The target is an O-methyltransferase domain-containing protein from Mesangiospermae.

Target sequence: MSVHSKLVMKMILQIYKGFEGLKTVVDVGGGTGATINMIVEKHPLVKGINFDLPHVIKDAPTYLGVEHIEGDMFVGVPKGDSIFLKSVLHDWNDEHCLKVLKNCYNALPANGKMIILDSIIPVYPETNVSAKHVFGLDTTMMVHTSGGGQERTEKEFKDLSLGAGFADYKVICSTFGISVIEFYKKA

Starting binder sequence: SDDDDDDDDEGGEGAASLLRRLVAIMRSDDEGREERRERVEQRIFELPDARFRRFLRLMAAYAAEAARQ

Predicted complex (target, then binder):
Amino acid sequence: MSVHSKLVMKMILQIYKGFEGLKTVVDVGGGTGATINMIVEKHPLVKGINFDLPHVIKDAPTYLGVEHIEGDMFVGVPKGDSIFLKSVLHDWNDEHCLKVLKNCYNALPANGKMIILDSIIPVYPETNVSAKHVFGLDTTMMVHTSGGGQERTEKEFKDLSLGAGFADYKVICSTFGISVIEFYKKA
Amino acid sequence: SDDDDDDDDEGGEGAASLLRRLVAIMRSDDEGREERRERVEQRIFELPDARFRRFLRLMAAYAAEAARQ
Repeated sequence: MSVHSKLVMKMILQIYKGFEGLKTVVDVGGGTGATINMIVEKHPLVKGINFDLPHVIKDAPTYLGVEHIEGDMFVGVPKGDSIFLKSVLHDWNDEHCLKVLKNCYNALPANGKMIILDSIIPVYPETNVSAKHVFGLDTTMMVHTSGGGQERTEKEFKDLSLGAGFADYKVICSTFGISVIEFYKKA
Repeated sequence: SDDDDDDDDEGGEGAASLLRRLVAIMRSDDEGREERRERVEQRIFELPDARFRRFLRLMAAYAAEAARQ
């Protein structure tokens, strides 16, 4: 996990309170488990499940309170009280995002939620470049998105949530150019 | 907050200094910007808890001031 990603996650864990009271968090596309480990260290009552491809999981370190599960998020994801996606939707077009989100919807209980960390394109991206640059709206995000990835507006995240069957969404907080978005199965 | 706000408390580089350095790096166009950003971000990550919380407060204040401009 990069220095930037660790810093953003540390910032999120200071300001976002939505892990409190959760029993099981499934990190879909969690890599070698560094992010879910940070969550469990901050919230030791949470059971962490790290979910990624077999070749990723084979190199994953053992973390206290974290279970590694291998699989393909486009086929299905492990069940959990909450499903966490960090920088996953950013890597994929809408069709692939909907496939993942539908699998996550099916894996959540009725009162479950998704917790999504990703960037949201500002309405006026060029007027405050230097200030937005400090908060993670840098020129990389404004100039180049990966070939399969997309920078998305809040409306586009809302549309993905509806397309996957979620009844409601909320943008909870943002820091360093990363927003925390929750999707809910019930209104 | 009434938490420890003293940037000099542990003798290391303070939250205000790190924020100013990060802003200056992000405003630059020169080669090596990403490497300098990474080094500063690592120092911010390593801040003791009180200084890290101060960094977050300073960053929020900076963002609010910039939005008014």

Every structure and binding outcome here comes from computation, not from experiment.

Round 1. What does F45T, in helix 2 of the binder, do?

Prediction: Computed binding goes down sharply, and the starting design remains the incumbent, the best so far. Binder F45 lies against target K6, L7 and K10. Threonine keeps the backbone hydrogen bond to K10 but packs only against L7, so it is probably too small to cover the lysines' hydrocarbon stems.

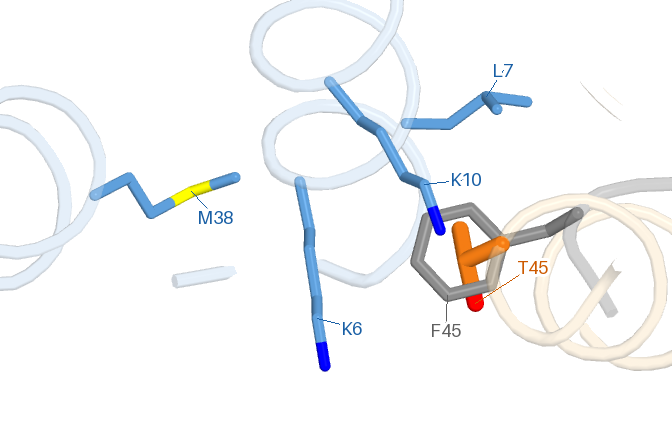
F45T, with the old side chain in gray, the new one in orange, and target K6, L7, K10 and M38 in blue. Each close-up shows one of several predicted models, with close polar atoms joined by dashes; only those that persist from model to model count as bonds in the text.

Round 2. How does the binder fare with M26H in helix 1?

Prediction: Computed binding holds about level, and the substitution is not kept. Methionine only grazes target V134 and D138, whereas the more polar histidine rests against target L137 and T140. These new contacts bring no evident advantage.

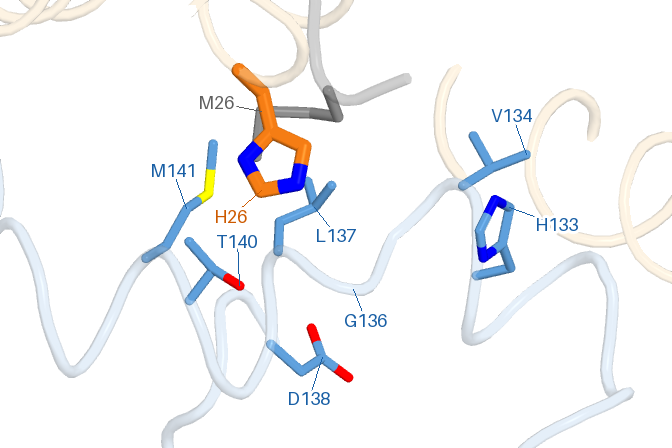
M26H among target residues including V134, L137, D138 and T140.

Round 3. What follows from E41F in the binder's helix 2?

Prediction: Computed binding goes far down, so E41 stays. Phenylalanine touches target H4, L7 and F176 as glutamate does, but cannot make glutamate's hydrogen bond to H4, a likely cause of the drop. Elsewhere, binder L47 gains a backbone hydrogen bond to target K10, while binder L22 and A63 lose contact with target F176 and F135, respectively.

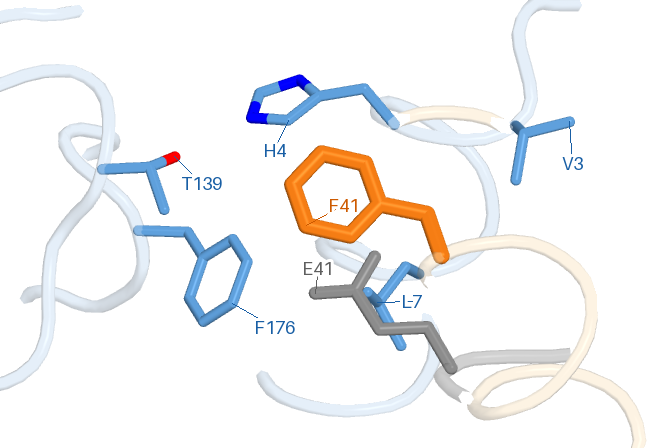
E41F near target V3, H4, L7 and F176.

Round 4. What is the effect of L56M in the binder's helix 3?

Prediction: Computed binding goes up, and L56M is carried forward in the new incumbent. Both side chains lie against target M11 and Q14, and binder Y62 and A63 actually lose contact with target F135, so the contacts do not explain the gain. The flexible, unbranched methionine may simply fit the same surface more comfortably.

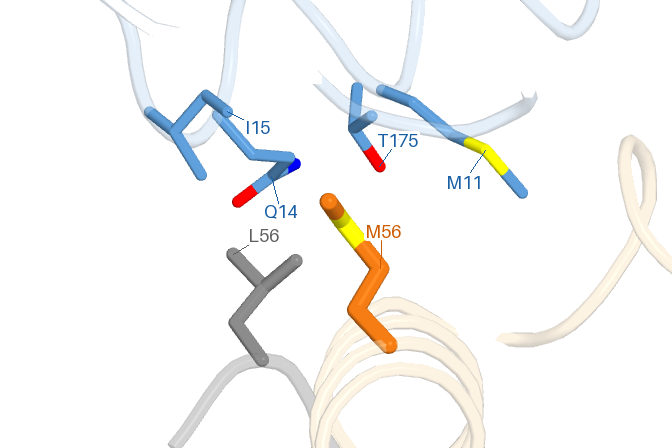
L56M beside target M11, Q14, I15 and T175.

Round 5. How does the incumbent respond to E41R in helix 2?

Prediction: Computed binding goes down steeply, and the substitution is discarded. Arginine keeps target L7 but gives up H4 and F176, instead touching F135 and hydrogen-bonding to its backbone. The binder shifts, forming some new contacts while its L22 and F55 leave target F176 and M11, respectively. With the charge reversed, a hydrogen bond elsewhere apparently cannot replace the one to H4.

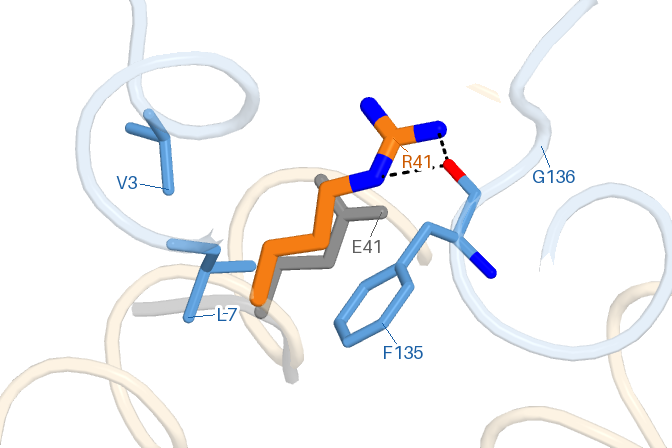
E41R with target V3, L7, F135 and G136, the old binder overlaid on the new pose.

Round 6. What happens with I44K in the binder's helix 2?

Prediction: Computed binding goes down by a wide margin, so I44 is retained. Isoleucine makes a nonpolar contact with target L7, whereas the lysine variant cannot be placed reliably on the target. Burying a charge beside leucine would plausibly be costly, though there are no dependable new contacts to examine.

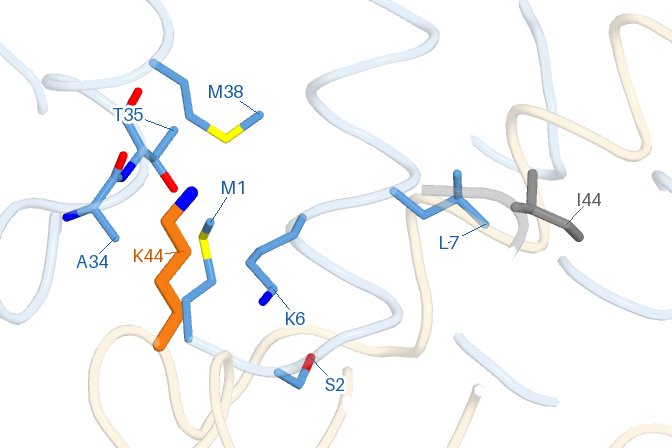
I44K superimposed on the earlier design's pose, near target residues including K6, L7 and M38.

Round 7. What does I44S do at the same binder position?

Prediction: Here too computed binding goes far down, leaving the incumbent unchanged. No trustworthy pose emerges for the small, polar serine. Together with the lysine result, this suggests that target L7 needs a hydrophobic partner here, and that charge alone is not the problem.

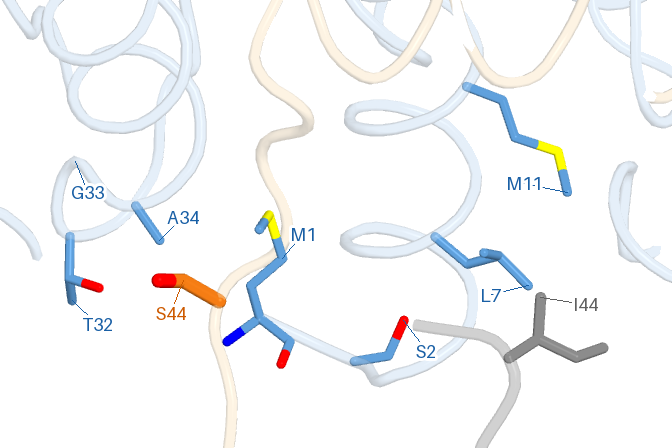
I44S superimposed on the earlier design's pose, near target residues including L7, M11 and A34.

Round 8. What comes of E10A, in a loop of the binder?

Prediction: Computed binding is essentially unchanged, and E10 stays. Neither glutamate nor alanine makes a lasting contact with the target. Although the pose moves, this loop charge seems to contribute little.

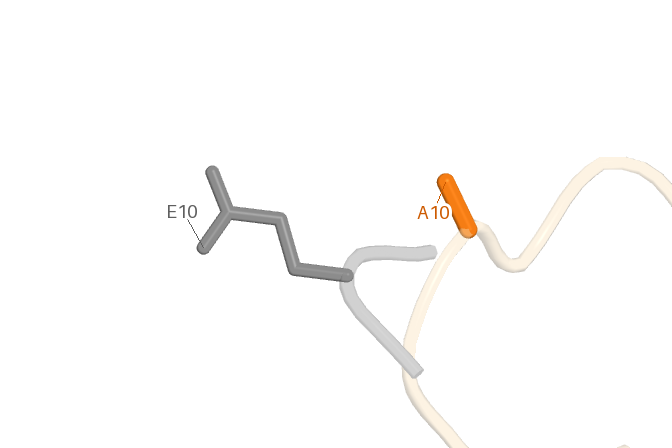
E10A, with the old binder overlaid on the new pose and no target residue near enough to draw.

Round 9. How does V23W in helix 1 affect the binder?

Prediction: There is little change in computed binding, so the substitution is left behind. In the incumbent, valine just brushes target L137, while the much larger tryptophan spreads over target H133, G136 and L137. There appears to be room for bulk here, but added contact need not make a better interface.

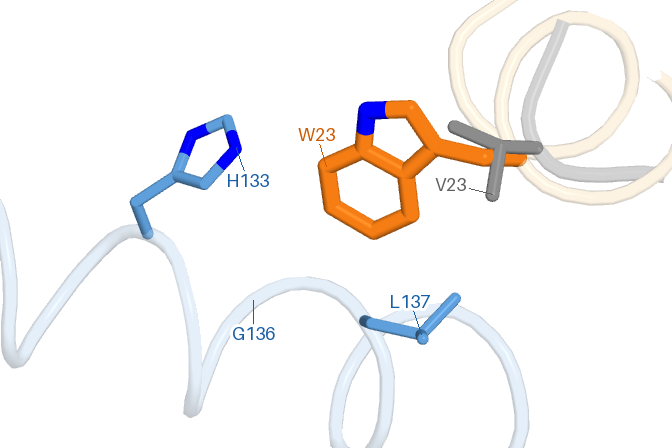
V23W beside target H133, G136 and L137.

Round 10. What is the result of F52S in the binder's helix 3?

Prediction: Computed binding goes down heavily, and F52 is kept. Its ring sits among target L7, K10, M11 and Q14, spanning neighbouring turns of a helix. The serine variant has no reliable placement, probably because a short polar side chain leaves that broad surface uncovered.

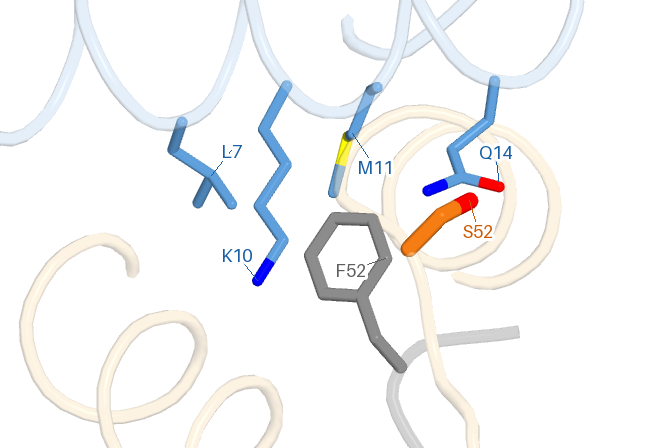
F52S superimposed on the earlier design's pose, with target L7, K10, M11 and Q14.

Round 11. Where does F45M, in helix 2, leave the binder?

Prediction: Computed binding goes down, and the incumbent stands. The pose shifts, yet methionine preserves the packing against target K6, L7 and K10 and the backbone hydrogen bond to K10. The contacts alone do not account for the loss; a flat, rigid ring may cover this patch better than a flexible chain.

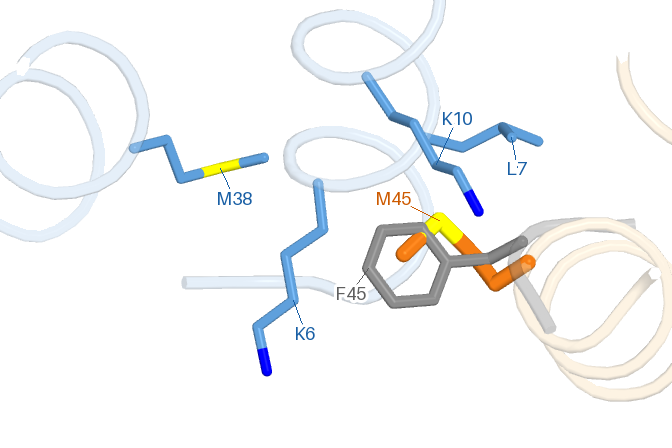
F45M with target K6, L7, K10 and M38.

Round 12. What does M56Q do in the binder's helix 3?

Prediction: It sends computed binding far down, so M56 remains. Glutamine still touches target M11 and Q14 and even adds a hydrogen bond to the backbone of M11. Since it resembles methionine in length, polarity is the likely problem: the new bond may not repay the cost of stripping water from the amide.

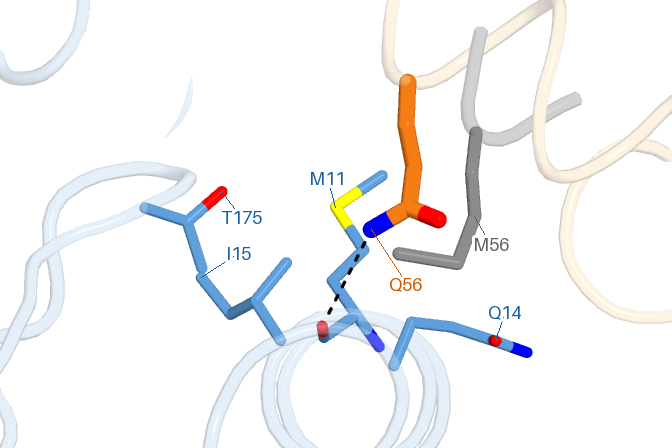
M56Q beside target M11, Q14, I15 and T175.

Round 13. How does the binder fare with E41I in helix 2?

Prediction: Computed binding goes down sharply, and glutamate is retained. In a shifted pose, isoleucine meets target V3, L7 and F135, abandoning H4 and F176. Some contacts form elsewhere, but binder I44 loses target L7 and binder L22 loses target F176. Phenylalanine, arginine and isoleucine all forfeit the hydrogen bond to H4, which points to that bond as glutamate's key contribution.

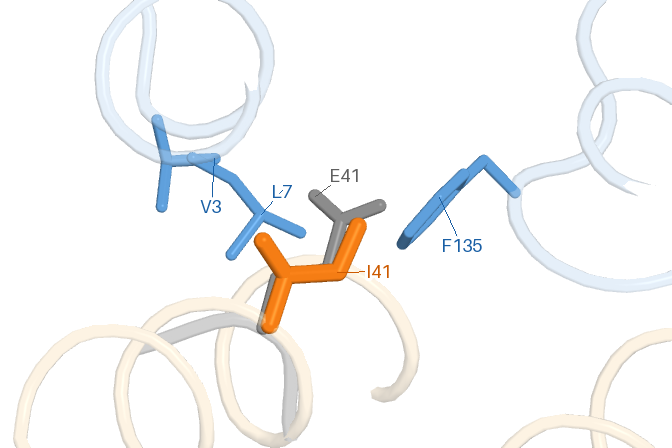
E41I with target V3, L7 and F135, the old binder overlaid on the new pose.

Round 14. What follows from F55W in the binder's helix 3?

Prediction: Computed binding stays about where it is, and tryptophan is not adopted. Either ring rests on target M11. As the pose shifts, binder F45 trades target L7 for M38, binder L47 gains a backbone hydrogen bond to target K10, and binder L22 leaves target F176. These gains and losses may roughly cancel.

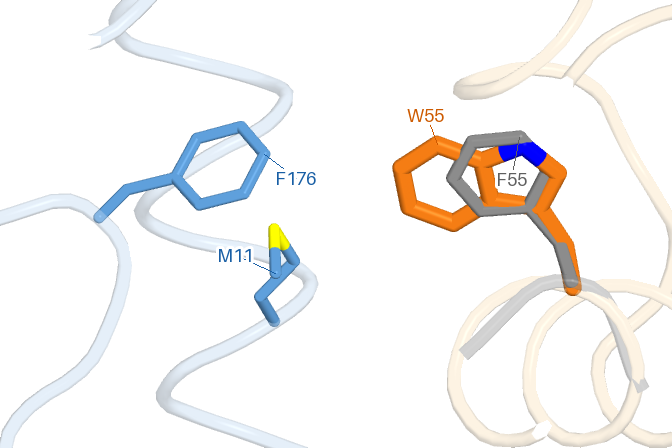
F55W with target M11 and F176, the old binder overlaid on the new pose.

Round 15. What happens with F45N in the binder's helix 2?

Prediction: Computed binding goes a long way down, so F45 stays. Phenylalanine covers target K6, L7 and K10, while the asparagine variant cannot be positioned with confidence. Threonine and asparagine both cost more than methionine, suggesting that size and hydrophobicity matter here.

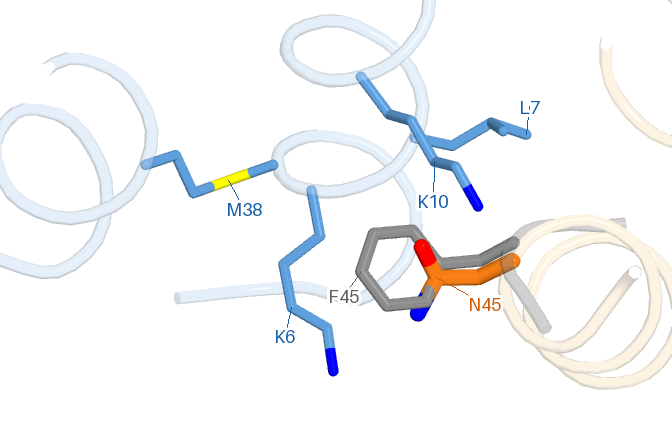
F45N superimposed on the earlier design's pose, with target K6, L7, K10 and M38.

Round 16. How does the incumbent respond to M59F in helix 3?

Prediction: Computed binding goes up, and M59F joins L56M in the incumbent. Methionine touches target M11, L137 and F176; phenylalanine keeps M11 and F176 and exchanges L137 for F135. The pose shifts, bringing binder V23 and M26 against target F135 and binder R37 against target D138. The gain may come from clustering aromatic rings, from the accompanying packing, or from both.

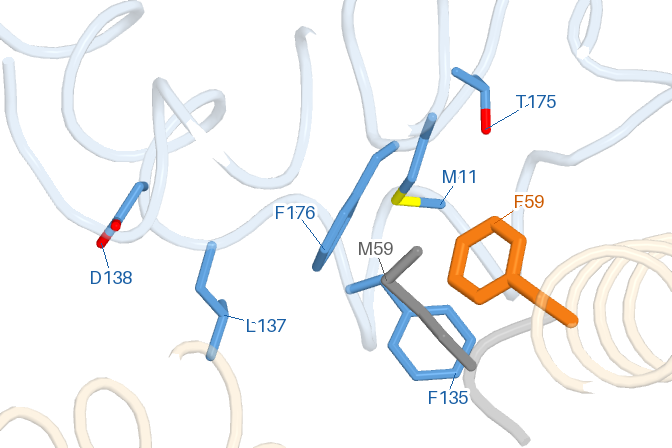
M59F among target residues including M11, F135, L137 and F176.

Round 17. What is the effect of D29R, in a loop of the binder?

Prediction: Computed binding goes down, and D29 is kept. Neither residue touches the target consistently, so the charge reversal presumably acts indirectly. In the altered pose, binder V23 and M26 leave target F135, and binder R37 no longer packs against target D138. New contacts from binder M26 and F59 to target M141, and from binder A63 to target L137, apparently do not compensate.

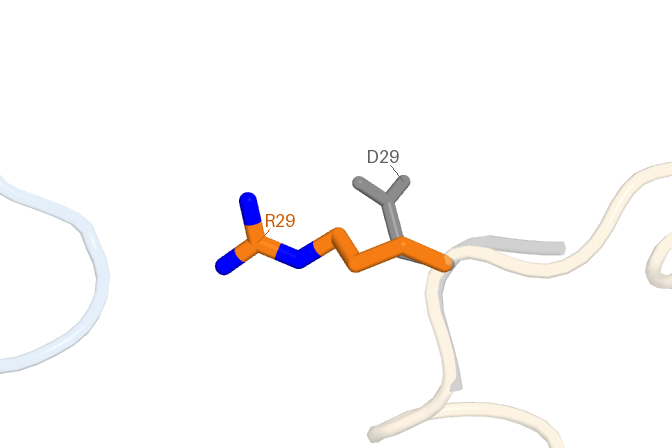
D29R, with the old binder overlaid on the new pose and no target residue near enough to draw.

Round 18. What comes of M56I in the binder's helix 3?

Prediction: The substitution takes computed binding down and is set aside. Isoleucine keeps target M11 and Q14 and adds I15, while binder Y62 gains target V134. However, binder V23 loses target F135, and binder R37 loses both a hydrogen bond to target H4 and its packing against target D138. Like leucine, isoleucine is branched and may fit this site less easily than methionine.

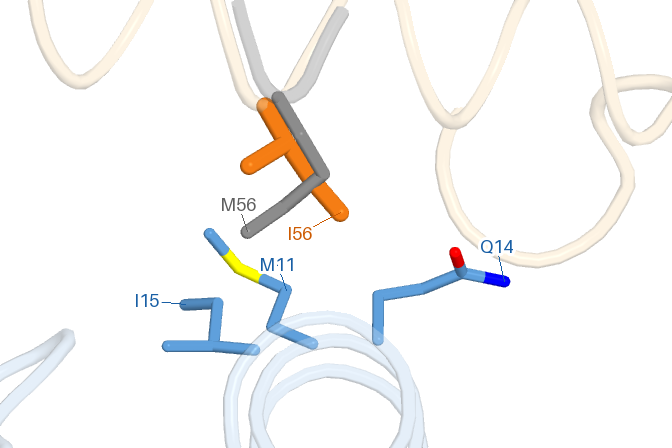
M56I beside target M11, Q14 and I15.

The best design overall is L56M/M59F. Its computed binding is far above that of the starting design, and its interface is predicted with confidence.

Final binder sequence: SDDDDDDDDEGGEGAASLLRRLVAIMRSDDEGREERRERVEQRIFELPDARFRRFMRLFAAYAAEAARQ

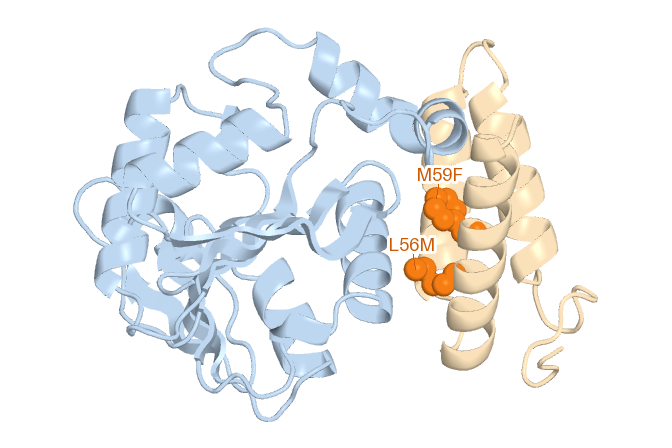
The whole final complex, with the target in pale blue, the binder in pale orange and the L56M/M59F side chains as orange spheres.

The predictions favor a binder that covers the target helix running from V3 to Q14 with largely hydrophobic side chains, while also reaching target F135 and F176. On binder helix 2, that means isoleucine at 44 against target L7 and phenylalanine at 45 along target K6 and K10. Polar contacts border this packing: glutamate at 41 hydrogen-bonds to target H4, and binder R37, not itself tested, bonds to H4 and forms a salt bridge with target D138.

On binder helix 3, the predictions favor phenylalanine at 52, an aromatic ring at 55, flexible and nonpolar methionine at 56, and phenylalanine at 59. All gather around target M11, with binder F59 also reaching target F135 and F176. Binder helix 1 adds packing on those same target rings, though the substitutions tried at 23 and 26, before M59F, make little difference.

The changes to avoid in the binder, by these predictions, are polar side chains at 44, 45, 52 or 56, branched ones at 56, and any replacement of E41 that gives up its bond to target H4. Even a loop substitution such as D29R calls for care, since it can move the modelled interface without any steady contact of its own.